User: The target is an Actinomycetes RNA polymerase sigma factor 70 region 4 type 2 domain-containing protein.

Target sequence: MDEPLLLAEEHRQVLDALARLTPRQREVLVLRYWSELTEAQIAEALGVSRGTVKSTASRALVTLEKLLEAAR

Starting nanobody, numbered sequentially: EVQLVESGGGLVQPGGSLRLSCAASGYFLGVYEVGWYRQAPGKGREFVAAITLSINTKYADSVKGRFTISRDNSKNTVYLQMNSLRAEDTAVYYCAAQHLLNTDTTYWGQGTQVTVSS

The two are predicted to dock like this:
Amino acid sequence: MDEPLLLAEEHRQVLDALARLTPRQREVLVLRYWSELTEAQIAEALGVSRGTVKSTASRALVTLEKLLEAAR
Amino acid sequence: EVQLVESGGGLVQPGGSLRLSCAASGYFLGVYEVGWYRQAPGKGREFVAAITLSINTKYADSVKGRFTISRDNSKNTVYLQMNSLRAEDTAVYYCAAQHLLNTDTTYWGQGTQVTVSS
Repeated sequence: MDEPLLLAEEHRQVLDALARLTPRQREVLVLRYWSELTEAQIAEALGVSRGTVKSTASRALVTLEKLLEAAR
Repeated sequence: EVQLVESGGGLVQPGGSLRLSCAASGYFLGVYEVGWYRQAPGKGREFVAAITLSINTKYADSVKGRFTISRDNSKNTVYLQMNSLRAEDTAVYYCAAQHLLNTDTTYWGQGTQVTVSS
């Protein structure tokens, strides 16, 4: 019998990895890549500088890459 | 240096299906945007589909509803499922990858031929 749930597995791995980020890191990535806001829009929404958004996103993506690679 | 290898192209009748694969070696693609582009003879290269973080997908209008892009991180591979193929889908299909933190560099595969004819 074939494995029935491959369609959700990649989503689950990404959601699990996002859950392991800090709340702010997760928030920035979700706003950037799901809501497709610009860095400036995220900065305004979160009440932080654009530089803070950029550095938070960079650290978040480095961590996310490690988590996803480890889960593979 | 990311090395991308496309496969799965071939000759198919109109209405048929093909599944293209883009496998990466040496580097994990988990935080890359990966896309498919195609180039028919005498035409420019055009966007087909892209996937970011396994869940954000984008499609050219000409392929919406017929093509589906997906990613399998365990195999470090991105797929393009092409259904209801038409003669105008005939092209060389290229995989392209760009790390989300390094948007100045795009890595390209060598391409795979898809031919749709009776």

Advisor: All structures and binding effects discussed here are computed, not measured.

User: What does Val31→Ile + Ser54→Ala do to the nanobody?

Advisor: It brings a large predicted gain and becomes the best design so far. In CDR1, Val31 meets only target Glu65, while the longer Ile also reaches Leu61 and Leu64. In CDR2, Ser54 grazes target Glu10, His11 and Val14, whereas Ala nestles against them and hydrogen-bonds to Glu10 through its backbone. Framework Arg19 gains a salt bridge with target Glu3, and Asp72 no longer sits near the like-charged Glu10. Neither replacement can take sole credit.

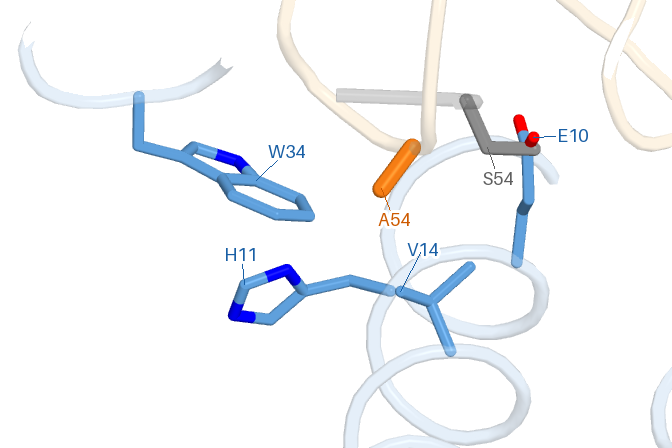
Ser54→Ala beside target Glu10, His11 and Val14, with the old side chain gray, the new one orange and target residues blue. Here and below, any dashes link polar atoms that lie close in one sampled model; the text follows the consensus of the predictions, so the two can differ.

User: What about Leu101→Asn in CDR3?

Advisor: The modelled interaction gets stronger, so this candidate is carried forward. Asn keeps Leu's contacts with target Ser58 and Leu61 and adds hydrogen bonds to Ser58's side chain and backbone, which probably explains the improvement.

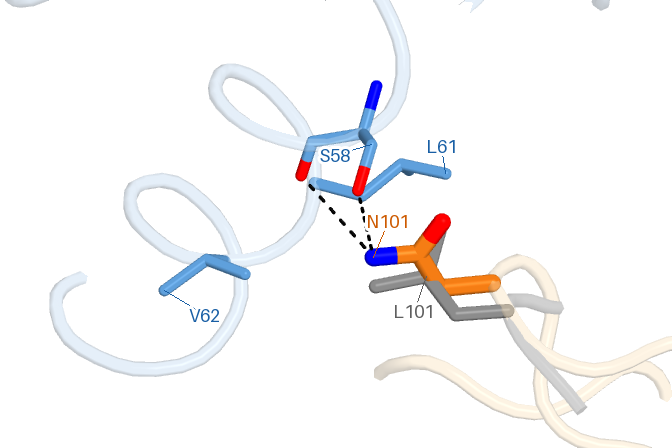
Leu101→Asn near target Ser58 and Leu61.

User: And Thr52→Asp + Asn101→Gln?

Advisor: That is a large predicted loss. Thr52 rests on target Tyr33 and Asn101 bonds to target Ser58, but the candidate has no reliable binding position, and either replacement could be responsible.

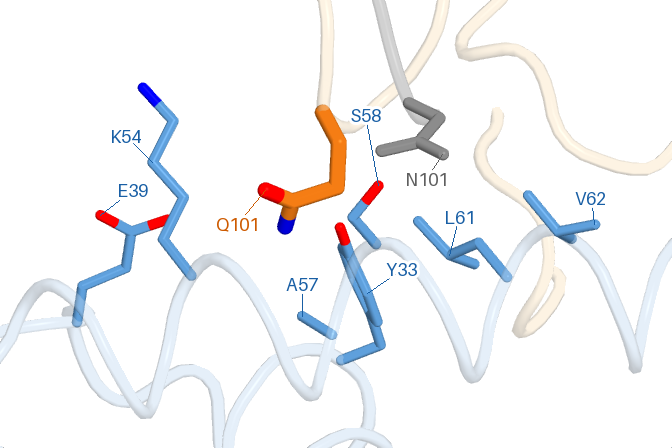
Asn101→Gln with target Ser58, Leu61 and Val62.

User: How does Ile55→Pro fare?

Advisor: It is predicted to bind more tightly and becomes the best design so far. Both side chains lie against target His11, and nanobody Ala54 loses touch with target Val14, so contacts do not explain the gain. Proline may stiffen CDR2 in a suitable shape.

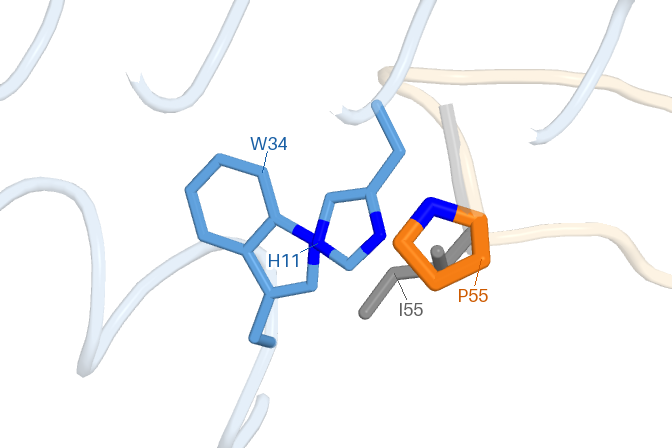
Ile55→Pro beside target His11 and Trp34.

User: What happens with Thr57→Val?

Advisor: Predicted binding is essentially unchanged, so Thr stays. These similarly sized CDR2 residues both just brush target Leu7, suggesting that the hydroxyl matters little.

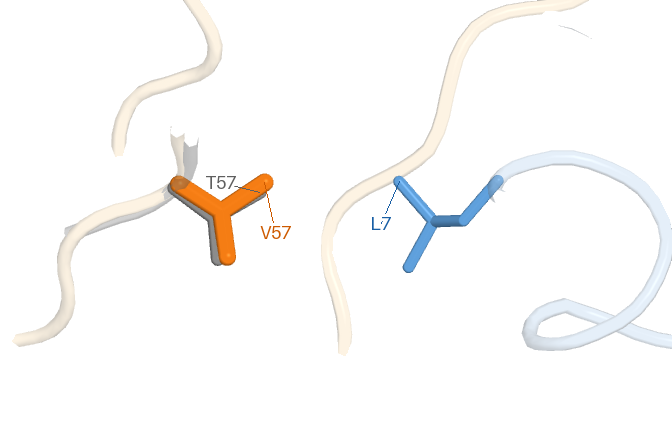
Thr57→Val near target Leu7.

User: And Leu53→Ile?

Advisor: It is expected to hurt, and Leu stays. Leu53 sits against the target's aromatic Tyr33 and Trp34, while Ile only skims Glu10, Val14 and Leu64. Nanobody Thr52 also loses target Tyr33. Branching closer to the backbone probably fits this spot less well.

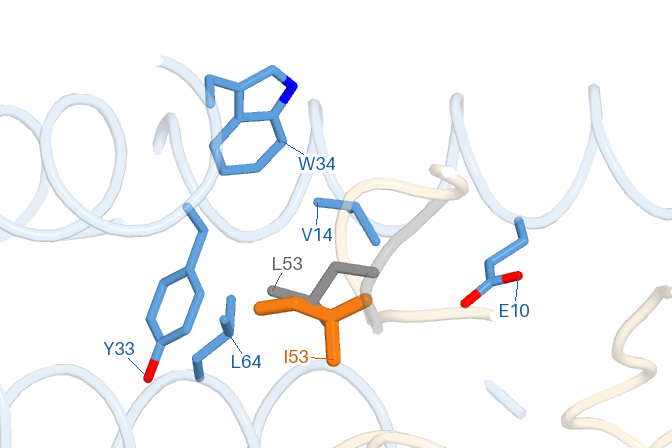
Leu53→Ile among target Val14, Tyr33, Trp34 and Leu64.

User: What does Thr52→Asp do alone?

Advisor: It is predicted to destabilize the complex greatly, leaving no dependable pose. A carboxylate may be costly to bury where Thr meets target Tyr33. This replacement could account for the earlier pair's loss, leaving the effect of Gln101 unknown.

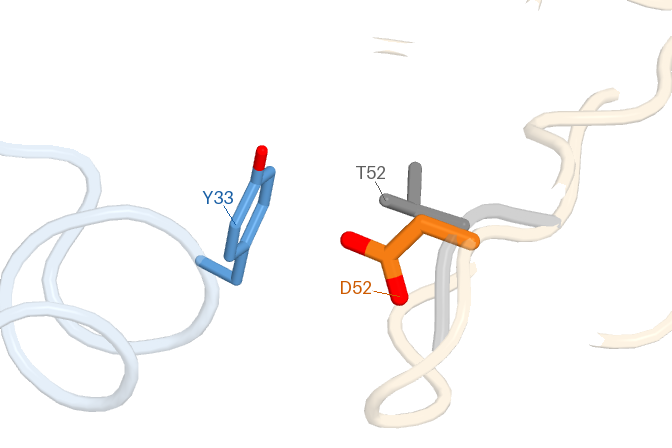
Thr52→Asp, overlaid on the earlier pose, beside target Tyr33.

User: How about Phe28→Lys + Ile31→Tyr?

Advisor: The modelled interaction gets much weaker, with no convincing arrangement. Phe28 normally covers target Leu68, Glu69 and Arg72, and Ile31 meets Leu64 and Glu65. Losing the ring or crowding position 31 could each disturb CDR1's fit.

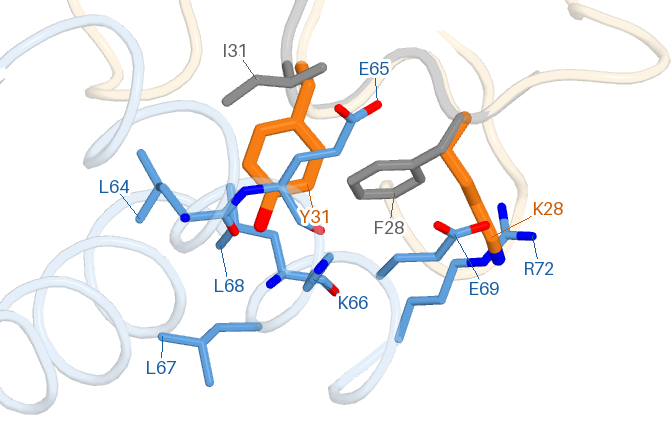
Phe28→Lys + Ile31→Tyr, overlaid on the earlier pose, along target Leu64, Glu65, Leu68 and Arg72.

User: What comes of Ile51→Val + Pro55→Trp?

Advisor: A large predicted loss. Ile51 grazes target Leu7 and Glu10, while Val makes no lasting contact. Trp55 extends beyond target His11 to Glu10 and Val14, but the nanobody shifts, perhaps to accommodate its bulk. Despite new contacts elsewhere, it loses Arg19's salt bridge, Thr52's packing and Ala54's backbone hydrogen bond.

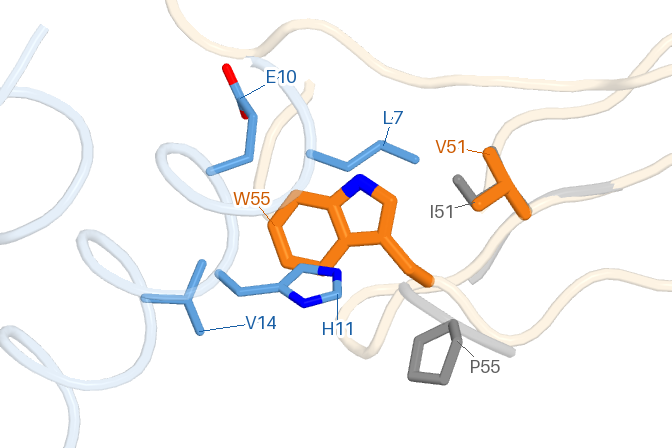
Ile51→Val + Pro55→Trp near target Leu7, Glu10, His11 and Val14, with the old binder overlaid on the new pose.

User: And Phe28→Glu + Thr52→Ser?

Advisor: This candidate is predicted to bind far more weakly and finds no trustworthy pose. Glu would replace a ring with negative charge near target Glu69, and Ser lacks the methyl that may help Thr52 contact target Tyr33. Their effects cannot be separated.

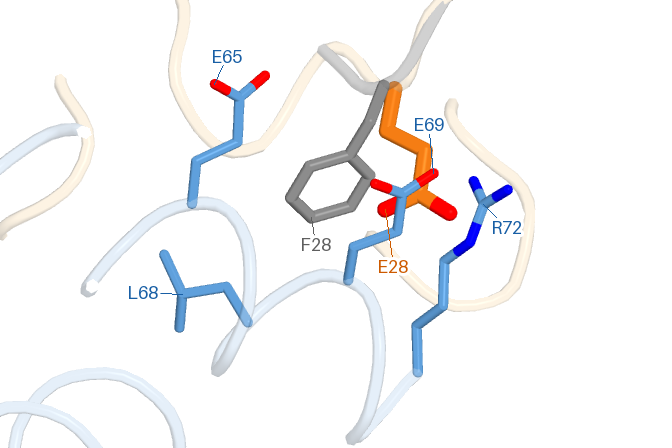
Phe28→Glu, overlaid on the earlier pose, near target Leu68, Glu69 and Arg72.

User: What about Lys58→Asn?

Advisor: It is expected to hurt badly, and the binding position becomes uncertain. Nanobody Lys58 forms a salt bridge with Glu36 in a target loop. The shorter, neutral Asn cannot, which suggests that this charge pair is an anchor.

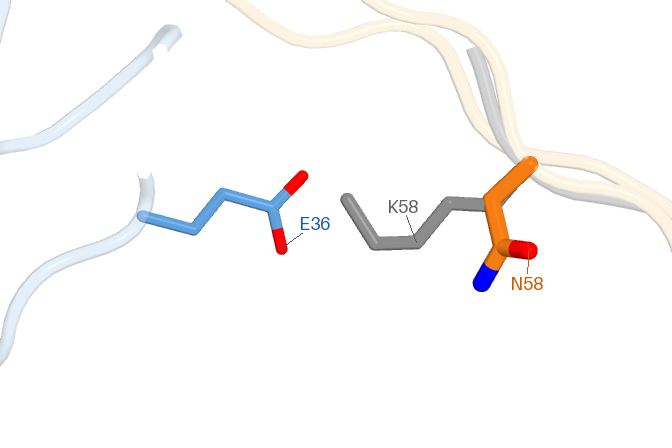
Lys58→Asn, overlaid on the earlier pose, near target Glu36.

User: How does Thr57→Ile + Leu100→Asn do?

Advisor: The predicted loss is large, with no settled pose. Thr57 hardly touches target Leu7, whereas Leu100 in CDR3 lies against target Tyr33 and Leu61. A polar amide on that hydrophobic patch is the likelier cause, though Ile57 may contribute.

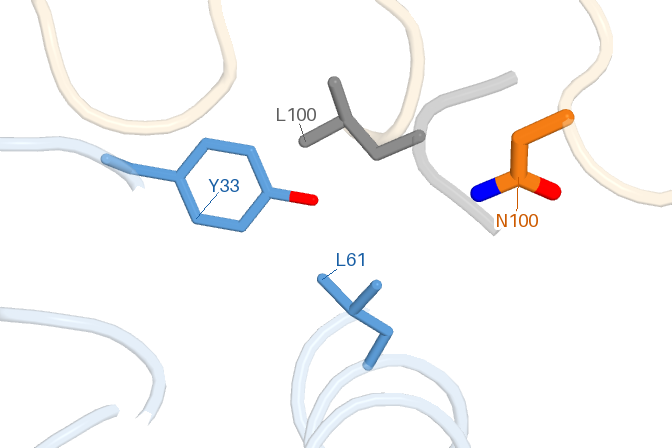
Leu100→Asn, overlaid on the earlier pose, beside target Tyr33 and Leu61.

User: And Ala54→Tyr?

Advisor: The modelled interaction gets weaker, so Ala stays. Tyr keeps Ala's contacts with target Leu7, Glu10 and His11, including the backbone hydrogen bond, while framework Ser70 loses its packing against target Glu3. The contacts explain little, though the ring may crowd the site.

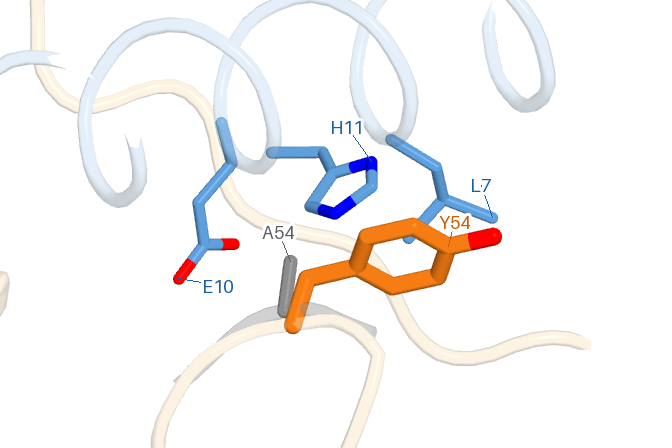
Ala54→Tyr among target Leu7, Glu10 and His11.

User: What does Ile51→Val + Pro55→Val do?

Advisor: It is predicted to destabilize the complex. Val55 meets target His11 as Pro does, but Val51 loses Ile's light contact with the target. Ala54's hydrogen bond to target Glu10 and Lys58's salt bridge to target Glu36 also disappear. Either replacement might loosen CDR2.

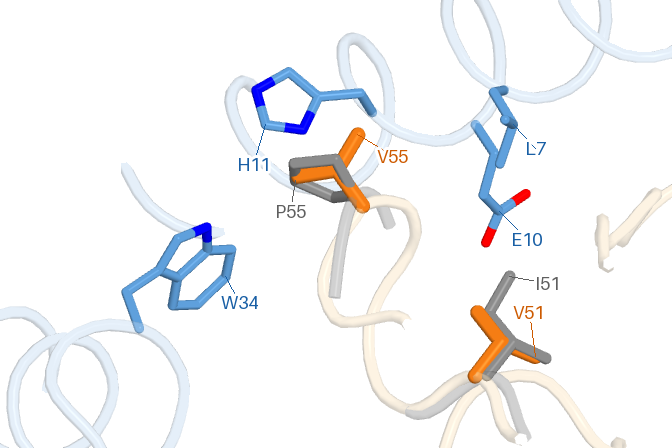
Ile51→Val + Pro55→Val near target Leu7, Glu10 and His11.

User: How about Leu53→Asp + Asn101→Ile?

Advisor: That is expected to hurt greatly, and no credible pose emerges. Asp would put a charge against target Tyr33 and Trp34, and Ile's side chain cannot hydrogen-bond to target Ser58. Both may contribute.

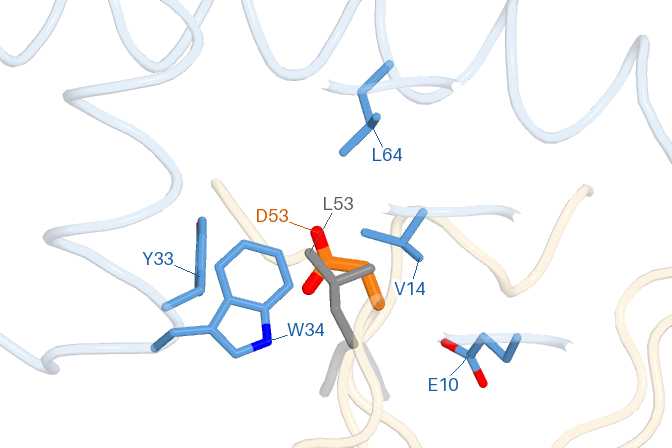
Leu53→Asp, overlaid on the earlier pose, near target Tyr33, Trp34 and Leu64.

User: And Ala54→Leu + Pro55→Asn?

Advisor: Much weaker binding is predicted, without a well-defined position. Leu adds bulk where Ala fits against target Leu7, Glu10 and His11, and Asn removes proline's constraint beside His11. Which matters more is unresolved.

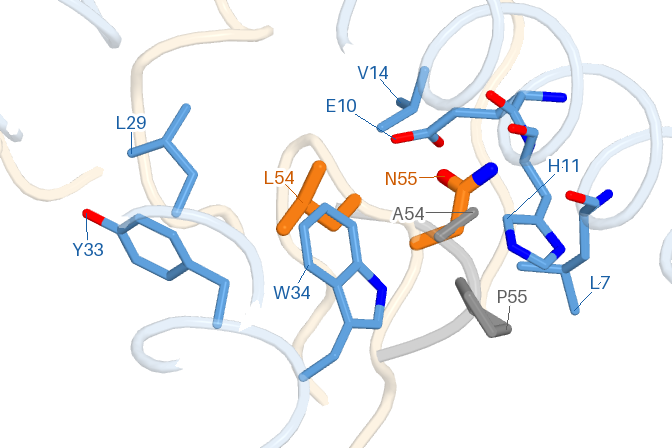
Ala54→Leu + Pro55→Asn, overlaid on the earlier pose, near target Leu7, Glu10, His11 and Trp34.

User: What happens with Leu53→Phe?

Advisor: It gives a large predicted loss. Phe keeps Leu's contacts with target Tyr33 and Trp34 and adds Leu61 and Leu64. However, the nanobody loses Arg19's salt bridge, Thr52's packing and Ala54's backbone hydrogen bond, so the larger ring may wedge its neighbours out of place.

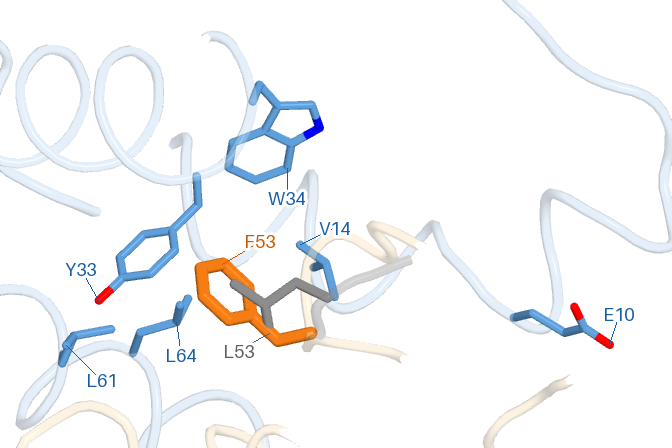
Leu53→Phe among target Tyr33, Trp34, Leu61 and Leu64.

User: Which design is best overall?

Advisor: The one carrying Val31→Ile + Ser54→Ala + Ile55→Pro + Leu101→Asn, which has a confidently modelled interface and a large predicted gain over the start.

Final sequence: EVQLVESGGGLVQPGGSLRLSCAASGYFLGIYEVGWYRQAPGKGREFVAAITLAPNTKYADSVKGRFTISRDNSKNTVYLQMNSLRAEDTAVYYCAAQHLNNTDTTYWGQGTQVTVSS

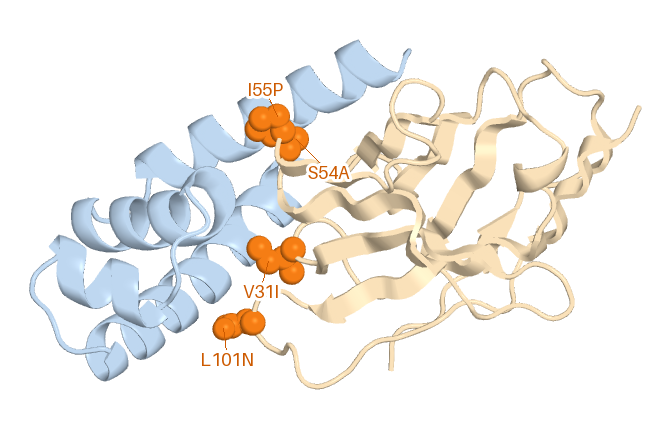
The final complex, with the target pale blue, the nanobody pale orange and side chains that differ from the start as orange spheres.

User: What does this target want from a binder?

Advisor: The predictions favor closely fitting hydrophobic side chains with polar anchors around them. In CDR2, that means Thr52 and Leu53 at the target's Tyr33 and Trp34 patch, small Ala54 and rigid Pro55 by target His11, and positive Lys58 opposite target Glu36. In CDR3, they favor Asn101 hydrogen-bonding to target Ser58.

Nonpolar Phe28 and Ile31 along the target's last helix, and Leu100 against target Tyr33 and Leu61, also look worth keeping, although each is changed only alongside another residue. The framework contributes too, with Arg19 and Arg71 pairing with target Glu3 and Glu10.

The predictions argue against Asp at nanobody position 52, a differently shaped side chain at 53, added bulk at 54 and loss of the charge at 58. Extra contacts at one position appear to be a poor trade when they cost the surrounding hydrogen bonds and salt bridges.